Designing a minibinder against TsaE

The target is TsaE from Alphaproteobacteria, a protein that helps make the threonylcarbamoyladenosine modification of tRNA. Its site includes a loop bearing F62 and L63, a strand running from V65 to E69, and an acidic stretch containing E88, E91, E96 and D97. The binder has 84 residues and meets this surface mainly through its first helix.

All structures and outcomes here come from computation, not experiment. Each round is compared with the baseline, the best design up to that point.

Target sequence: MGLILANEAETIAFSETLAAQLRAGDLILLSGPLGAGKSTVARAIVRSLVGQPDLDVPSPTFLLVLPYEGKGHLVLHADLYRIEDVREVDELGLDEDPQAIVLVEWPDRDPALATRADLFLDLRIAPEEKGRECELRVADPDRRRALSVLLEDFGNLPV

Starting binder: SDDDEDLSDEERDRRRRYRALVRLYKRYVRLYQRREPEIGREILELFESDDEDFDEKLEEAKEEYPEQARTIFPPAKYVRAAGQ

In silico complex, binder last:
Amino acid sequence: MGLILANEAETIAFSETLAAQLRAGDLILLSGPLGAGKSTVARAIVRSLVGQPDLDVPSPTFLLVLPYEGKGHLVLHADLYRIEDVREVDELGLDEDPQAIVLVEWPDRDPALATRADLFLDLRIAPEEKGRECELRVADPDRRRALSVLLEDFGNLPV
Amino acid sequence: SDDDEDLSDEERDRRRRYRALVRLYKRYVRLYQRREPEIGREILELFESDDEDFDEKLEEAKEEYPEQARTIFPPAKYVRAAGQ
């Protein structure tokens, strides 16, 4: 489904709505160019899931992944931008806990992730810098339908 | 598995997440050790005890290796799951 996120506040609100529907074990992939809002989405999801609205959620720089825990969730935030060898992904422990929620930025660096993804977000800068466009793909049809209803208040991309 | 038999579902889940977090942090120290073998070994030695004193050892690592800990571990507002 295609969405328009007019500003950062709408991007955060979208991310919080999405976070409320995530389940243990979900793998969420965040694609898009630099500046498309991937880190804003990831930060809002992590903050929402662990219940800490002021939590500092930096881009993982050295280890490519950072774990977060709170409100009954274990959340792994990975950023594969600087990965040099796809075999390094196996060492990050993204599957250490099958019930952890895993957010991956720059997932194209490990194409195998796409076959496992429960949610896939493709973010772009909207024309004339009028916010962001988000293509959301959801693997489970029932979850896709539920999310379509919950997200209908956000702007829709033209058919 | 005998230790888990009498626990509520919520407490069993909390302990599972805590053990996973401990294993993840040890993994991250080992990854750091590949780049900084001497310092990484020293940090990893702090975590060779069992899971029950992990939070204490994490704070010790942050005190002794503050720059390395900022690289390896999440920011300080991280809420500990055990006993909370």
């Amino acid at each position: 489904m295609g969405l328009i996120l007019a500003n950062e506040a709408e991007t955060i609100a979208f991310s919080e709505t999405l976070a409320a529907q995530l389940r243990a074990g979900d793998l969420i992939l965040l694609s898009g160019p630099l500046g498309a809002g991937k880190s804003t989405v990831a930060r809002a999801i992590v903050r929402s899931l662990v219940g800490q609205p002021d939590l500092d959620v930096p881009s993982p720089t050295f280890l490519l992944v950072l774990p977060y825990e709170g409100k009954g969730h274990l959340v792994l935030h990975a950023d594969l931008y600087r990965i040099e060898d796809v075999r390094e992904v196996d060492e990050l422990g993204l599957d250490e806990d099958p019930q952890a929620i895993v957010l991956v930025e720059w997932p194209d660096r490990d194409p195998a992730l796409a076959t496992r993804a429960d949610l896939f977000l493709d973010l772009r800068i909207a024309p004339e810098e009028k916010g962001r466009e988000c293509e959301l793909r959801v693997a489970d049809p029932d979850r896709r339908r539920a999310l379509s209803v919950l997200l209908e208040d956000f702007g829709n991309l033209p058919v | 598995s005998d230790d888990d038999e009498d626990l509520s579902d919520e407490e069993r889940d909390r302990r599972r997440r805590y053990r996973a977090l401990v294993r993840l942090y040890k993994r991250y120290v080992r990854l750091y050790q590949r780049r900084e073998p001497e310092i990484g070994r020293e940090i990893l030695e702090l975590f060779e005890s069992d899971d029950e004193d992990f939070d204490e050892k994490l704070e010790e690592a942050k005190e002794e290796y503050p720059e390395q800990a900022r690289t390896i571990f999440p920011p300080a507002k991280y809420v500990r799951a055990a006993g909370q």

Q: Binder R17, in the first helix, forms a salt bridge with target E69, hydrogen-bonds to the backbone of G72 and lies against H73 and L74. Please excuse the basic question, but what does R17->Y do to predicted affinity?

A: It reduces it sharply, and the baseline stays. The variant cannot be placed reliably on the target. Tyrosine probably lacks the charge and flexible reach that suit the acidic E69.

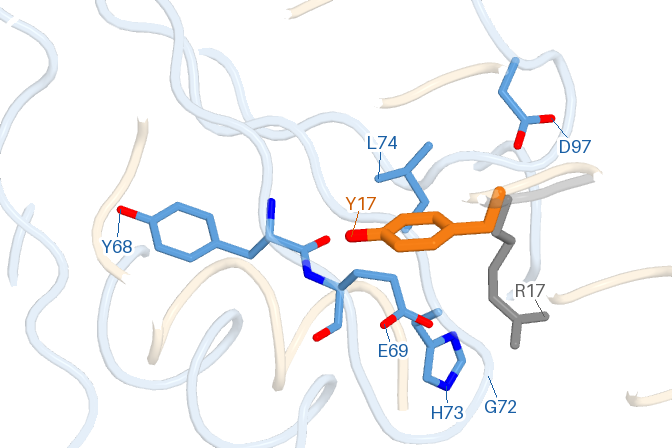
R17->Y overlaid on the earlier pose near target E69, G72 and L74, with the old side chain gray, the new one orange and target residues blue. In every panel, a dashed line is a polar contact in that particular model; the discussion ignores those that don't recur across predictions.

Q: Further along that helix, binder R34 forms a salt bridge with target E91. Is the R17->Y/R34->K variant predicted to bind worse than the baseline?

A: Yes, far worse, again with an uncertain placement. R17->Y is damaging enough alone, so this says little about lysine at position 34.

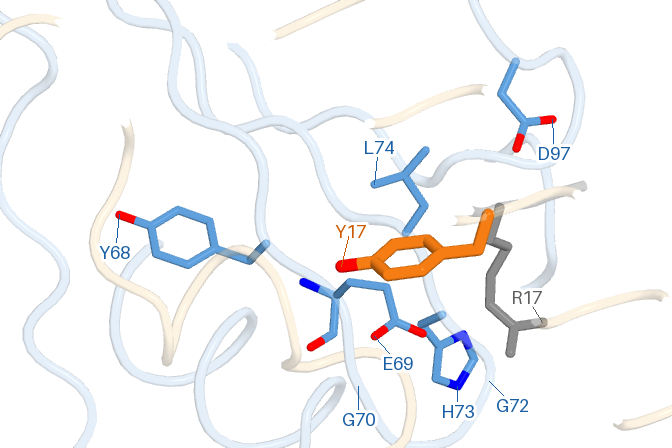
R17->Y overlaid on the earlier pose near target E69, G72 and H73.

Q: Binder R27, in the first helix, pairs with target E96, hydrogen-bonds to the E91 backbone and touches L92 and G93. The binder's loop residue F73 only grazes target L66. Is R27->A/F73->L expected to increase affinity?

A: No; a large decrease is expected, and no dependable binding arrangement emerges. Alanine cannot make arginine's polar contacts, which is a plausible cause, though F73->L may contribute.

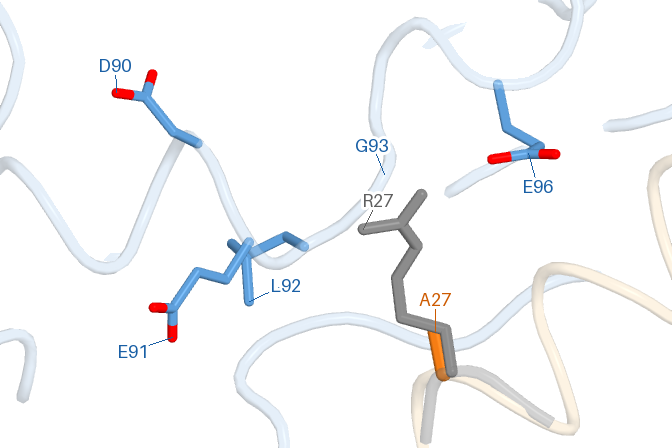
R27->A overlaid on the earlier pose near target E91, G93 and E96.

Q: Binder Y78, in the fifth helix, rests against target P67, Y68 and E69 and hydrogen-bonds to their backbone. Does predicted binding survive Y78->S intact?

A: Yes, and it improves, so Y78->S enters the baseline. The serine makes no consistent contact with the target at this stage, and the contacts do not explain the gain.

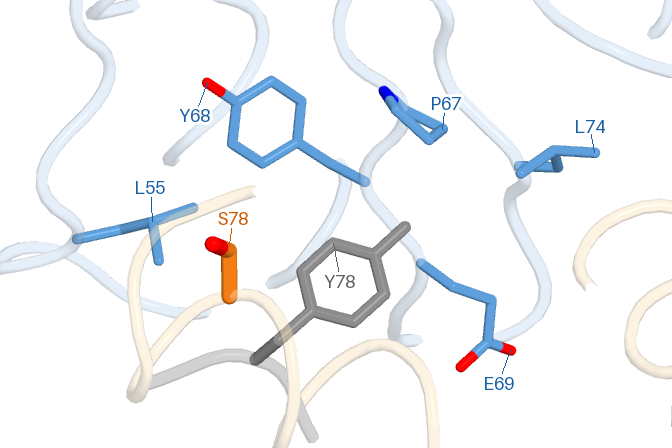
Y78->S beside target P67, Y68 and E69.

Q: Binder Y32, in the first helix, leans on target F62. Does Y32->K compromise predicted recognition of the target?

A: Yes, severely, and the variant has no trustworthy placement. A charged, flexible lysine is probably a poor replacement for a ring lying against phenylalanine.

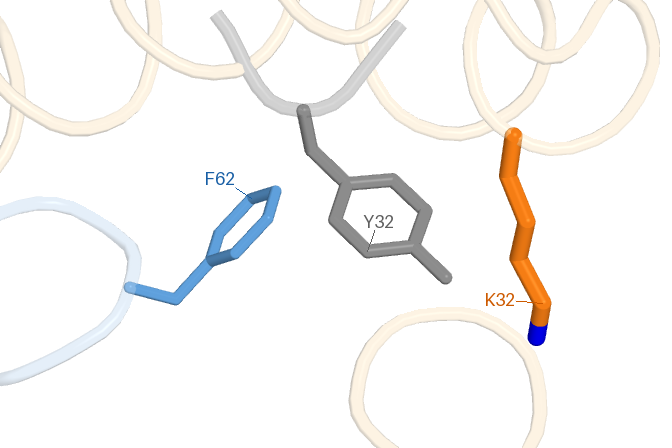
Y32->K overlaid on the earlier pose near target F62.

Q: While binder Y32 touches target F62, binder A81 in the fifth helix has no lasting target contact. What does Y32->E/A81->E do to predicted affinity?

A: It reduces it greatly. The new glutamate at 32 still reaches target F62, and the one at 81 stays out of contact. Merely touching F62 may not suffice, although added negative charge near an acidic site could also hurt.

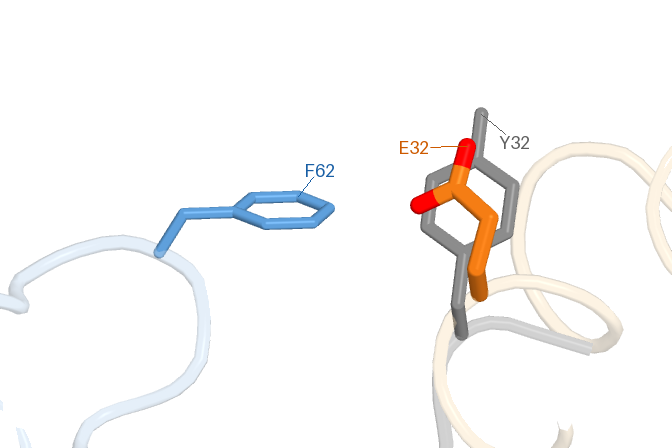
Y32->E beside target F62.

Q: Binder R17 pairs with target E69, and binder L24, in the same helix, sits against target G93 and E96. Is R17->E/L24->F predicted to bind worse than the baseline?

A: Yes, far worse, with no convincing arrangement on the target. Glutamate would repel target E69 and phenylalanine might crowd the interface, but their effects cannot be separated.

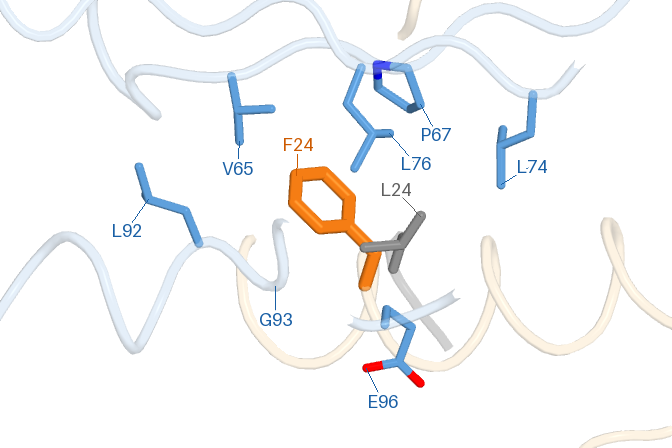
L24->F overlaid on the earlier pose near target L76, G93 and E96.

Q: Binder Y25, two turns beyond R17 and its salt bridge, lies on target P67. Is R17->K/Y25->H expected to increase affinity?

A: No; a decrease is expected. The lysine keeps the backbone hydrogen bond to target G72 and the contacts with H73 and L74, but loses the E69 salt bridge. The histidine only brushes target P67. Either loss could matter, and positive charge alone evidently does not preserve the pairing.

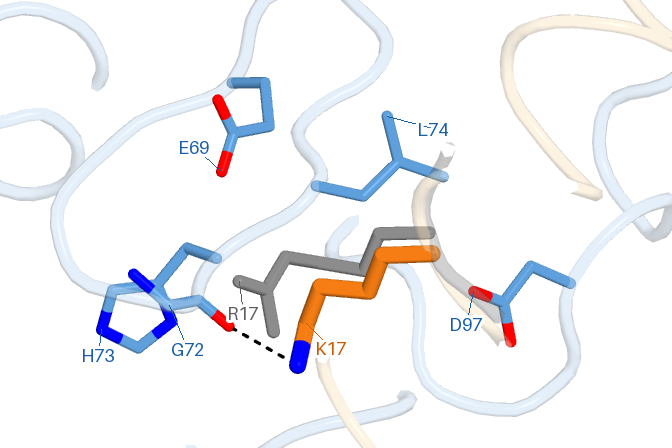
R17->K beside target E69, G72, H73 and L74.

Q: Binder Y28, in the first helix, covers target L63, V65 and P67 and here hydrogen-bonds to the L92 backbone. Binder Y32 meets target F62. Does predicted binding survive Y28->Q/Y32->L intact?

A: No, it weakens greatly, and the placement becomes uncertain. Removing both rings, with polar glutamine replacing one, probably leaves this hydrophobic patch poorly covered.

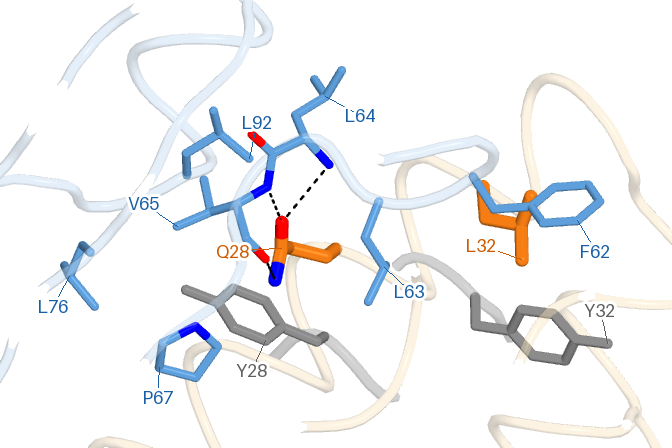
Y28->Q/Y32->L near target F62, L63, V65 and P67.

Q: The binder's loop residue P75 touches target D56 and P58, while binder A82 in the fifth helix has no regular partner. Does P75->N/A82->L compromise predicted recognition?

A: No, predicted recognition improves, and both substitutions join the baseline. The asparagine lies against target Y68, and the leucine reaches target E69. The binder's tail seems to gain a hold on the strand, though this round cannot divide the credit.

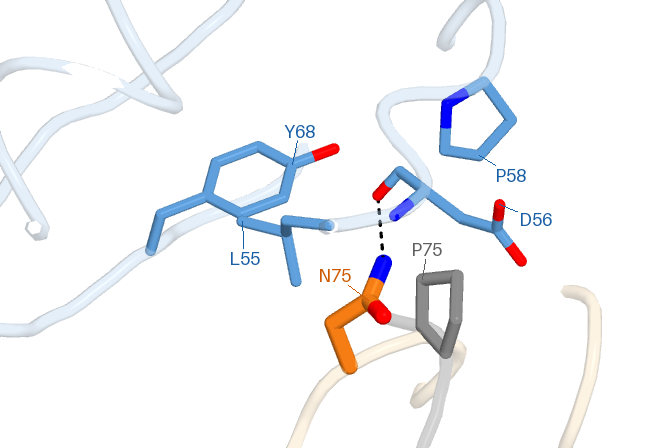
P75->N near target D56, P58 and Y68.

Q: In the first helix, binder D13 skims target G72, and binder Y28 now rests on target V65 and P67. What does D13->S/Y28->M do to predicted affinity?

A: It reduces it sharply. The serine has no steady contact, while the methionine spreads over target L63, V65, L66 and P67. Binder L24 gains target P67 and binder R34 pairs with target E88, but binder R17, A20 and R23 lose close contact with target G72, D97 and E96, respectively. The helix may have shifted unfavorably, through either substitution.

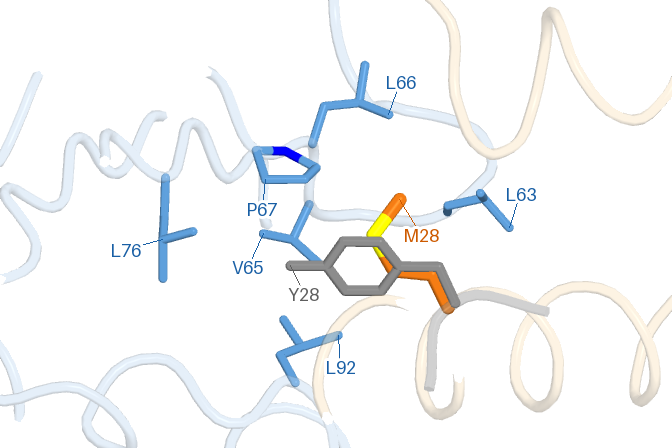
Y28->M beside target L63, V65, L66 and P67.

Q: Binder L82 lies against target E69. Is the L82->N variant predicted to bind worse than the baseline?

A: Yes, it is worse. Asparagine loses that contact, binder N75 leaves target Y68, and binder R35 loses a hydrogen bond to the backbone of target F62. Leucine's nonpolar bulk probably helps seat the tail, which suggests that it contributed to the earlier gain.

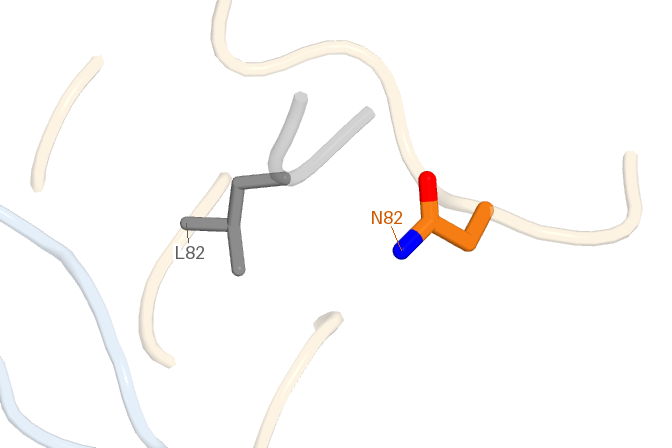
L82->N with the old binder overlaid on the new pose, and no target residue near enough to draw.

Q: Binder R27 holds target E96 and the E91 backbone, and binder Y32 now touches target F62 and L63. Is R27->T/Y32->I expected to increase affinity?

A: No; a large decrease is expected, with no reliable placement. Threonine cannot form the salt bridge, and isoleucine lacks a flat ring. Either could be responsible.

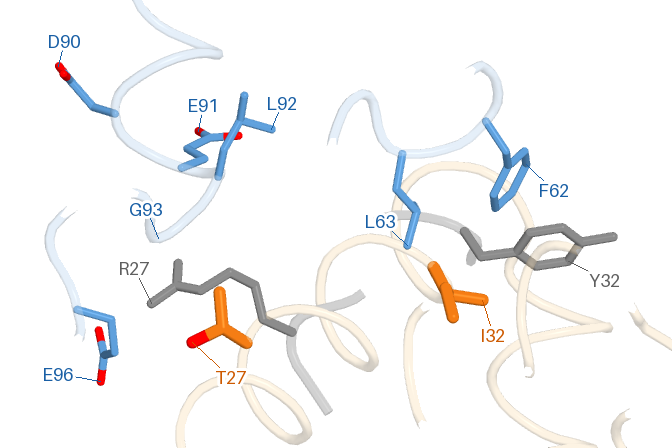
R27->T/Y32->I near target F62, L63, E91 and E96.

Q: Binder Y28 rests on target V65 and P67, and binder R34 pairs with target E91. Does predicted binding survive Y28->H/R34->L intact?

A: No, it weakens greatly, and where the binder sits becomes unclear. The pair puts a more polar ring on a hydrophobic patch and removes a charge partner, and both changes may count.

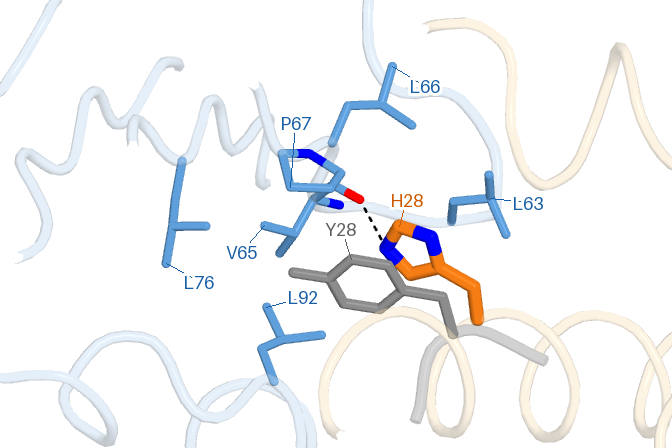
Y28->H near target L63, V65 and P67.

Q: Binder Y28 still lies on target V65 and P67, while binder A69 in the fourth helix makes no stable target contact. Does Y28->L/A69->Y compromise predicted recognition?

A: No, predicted recognition improves, and both substitutions are kept. The leucine contacts target L63, V65 and P67, and the new tyrosine has no steady target partner. Binder L24 gains target L76, while binder R27 loses target L92. A compact, branched side chain may fit this patch well, but an indirect benefit from A69->Y remains possible.

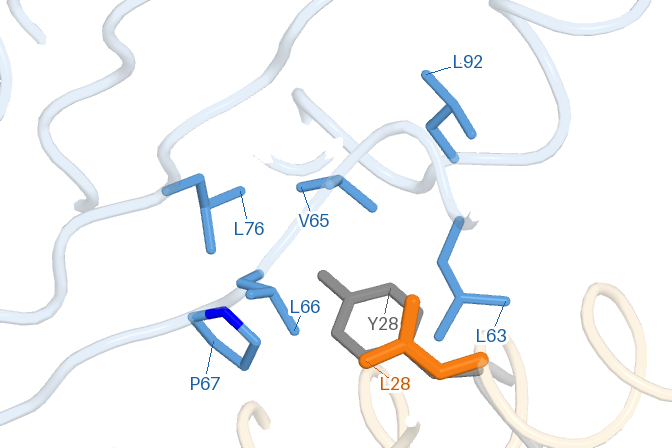
Y28->L beside target L63, V65 and P67.

The best design carries Y28->L/A69->Y/P75->N/Y78->S/A82->L. It is predicted to bind far better than the starting binder, and its interface is modelled with confidence.

Final binder: SDDDEDLSDEERDRRRRYRALVRLYKRLVRLYQRREPEIGREILELFESDDEDFDEKLEEAKEEYPEQYRTIFPNAKSVRALGQ

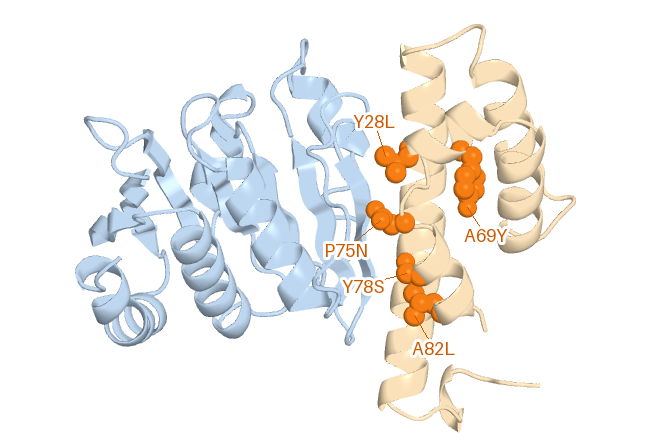
The final complex, with the target pale blue, the binder pale orange and the side chains that differ from the start shown as orange spheres.

The predictions favor a binder helix with a hydrophobic center and arginines facing the target's acidic residues. Binder R17 pairs with target E69, binder R23 and R27 with E96, binder R34 with E91, and binder R35 with E88. Evidence is most direct for R17, since R27 and R34 change only alongside other positions, and R23 and R35 are untested.

In the center, binder L21, L24, Y25 and L28 cover the surface around target V65, P67 and L76, and binder Y32 meets target F62 and L63. Every variant lacking that tyrosine fares far worse. Position 28 appears to suit leucine, whereas variants with glutamine, histidine or methionine do poorly, each with a second substitution. In the tail, the predictions favor small serine over tyrosine at 78 and leucine over asparagine at 82, both ending up by target E69, with binder N75 beside target Y68.

They argue against removing the tested arginines, putting charge against target F62, or assuming that more contacts mean better binding.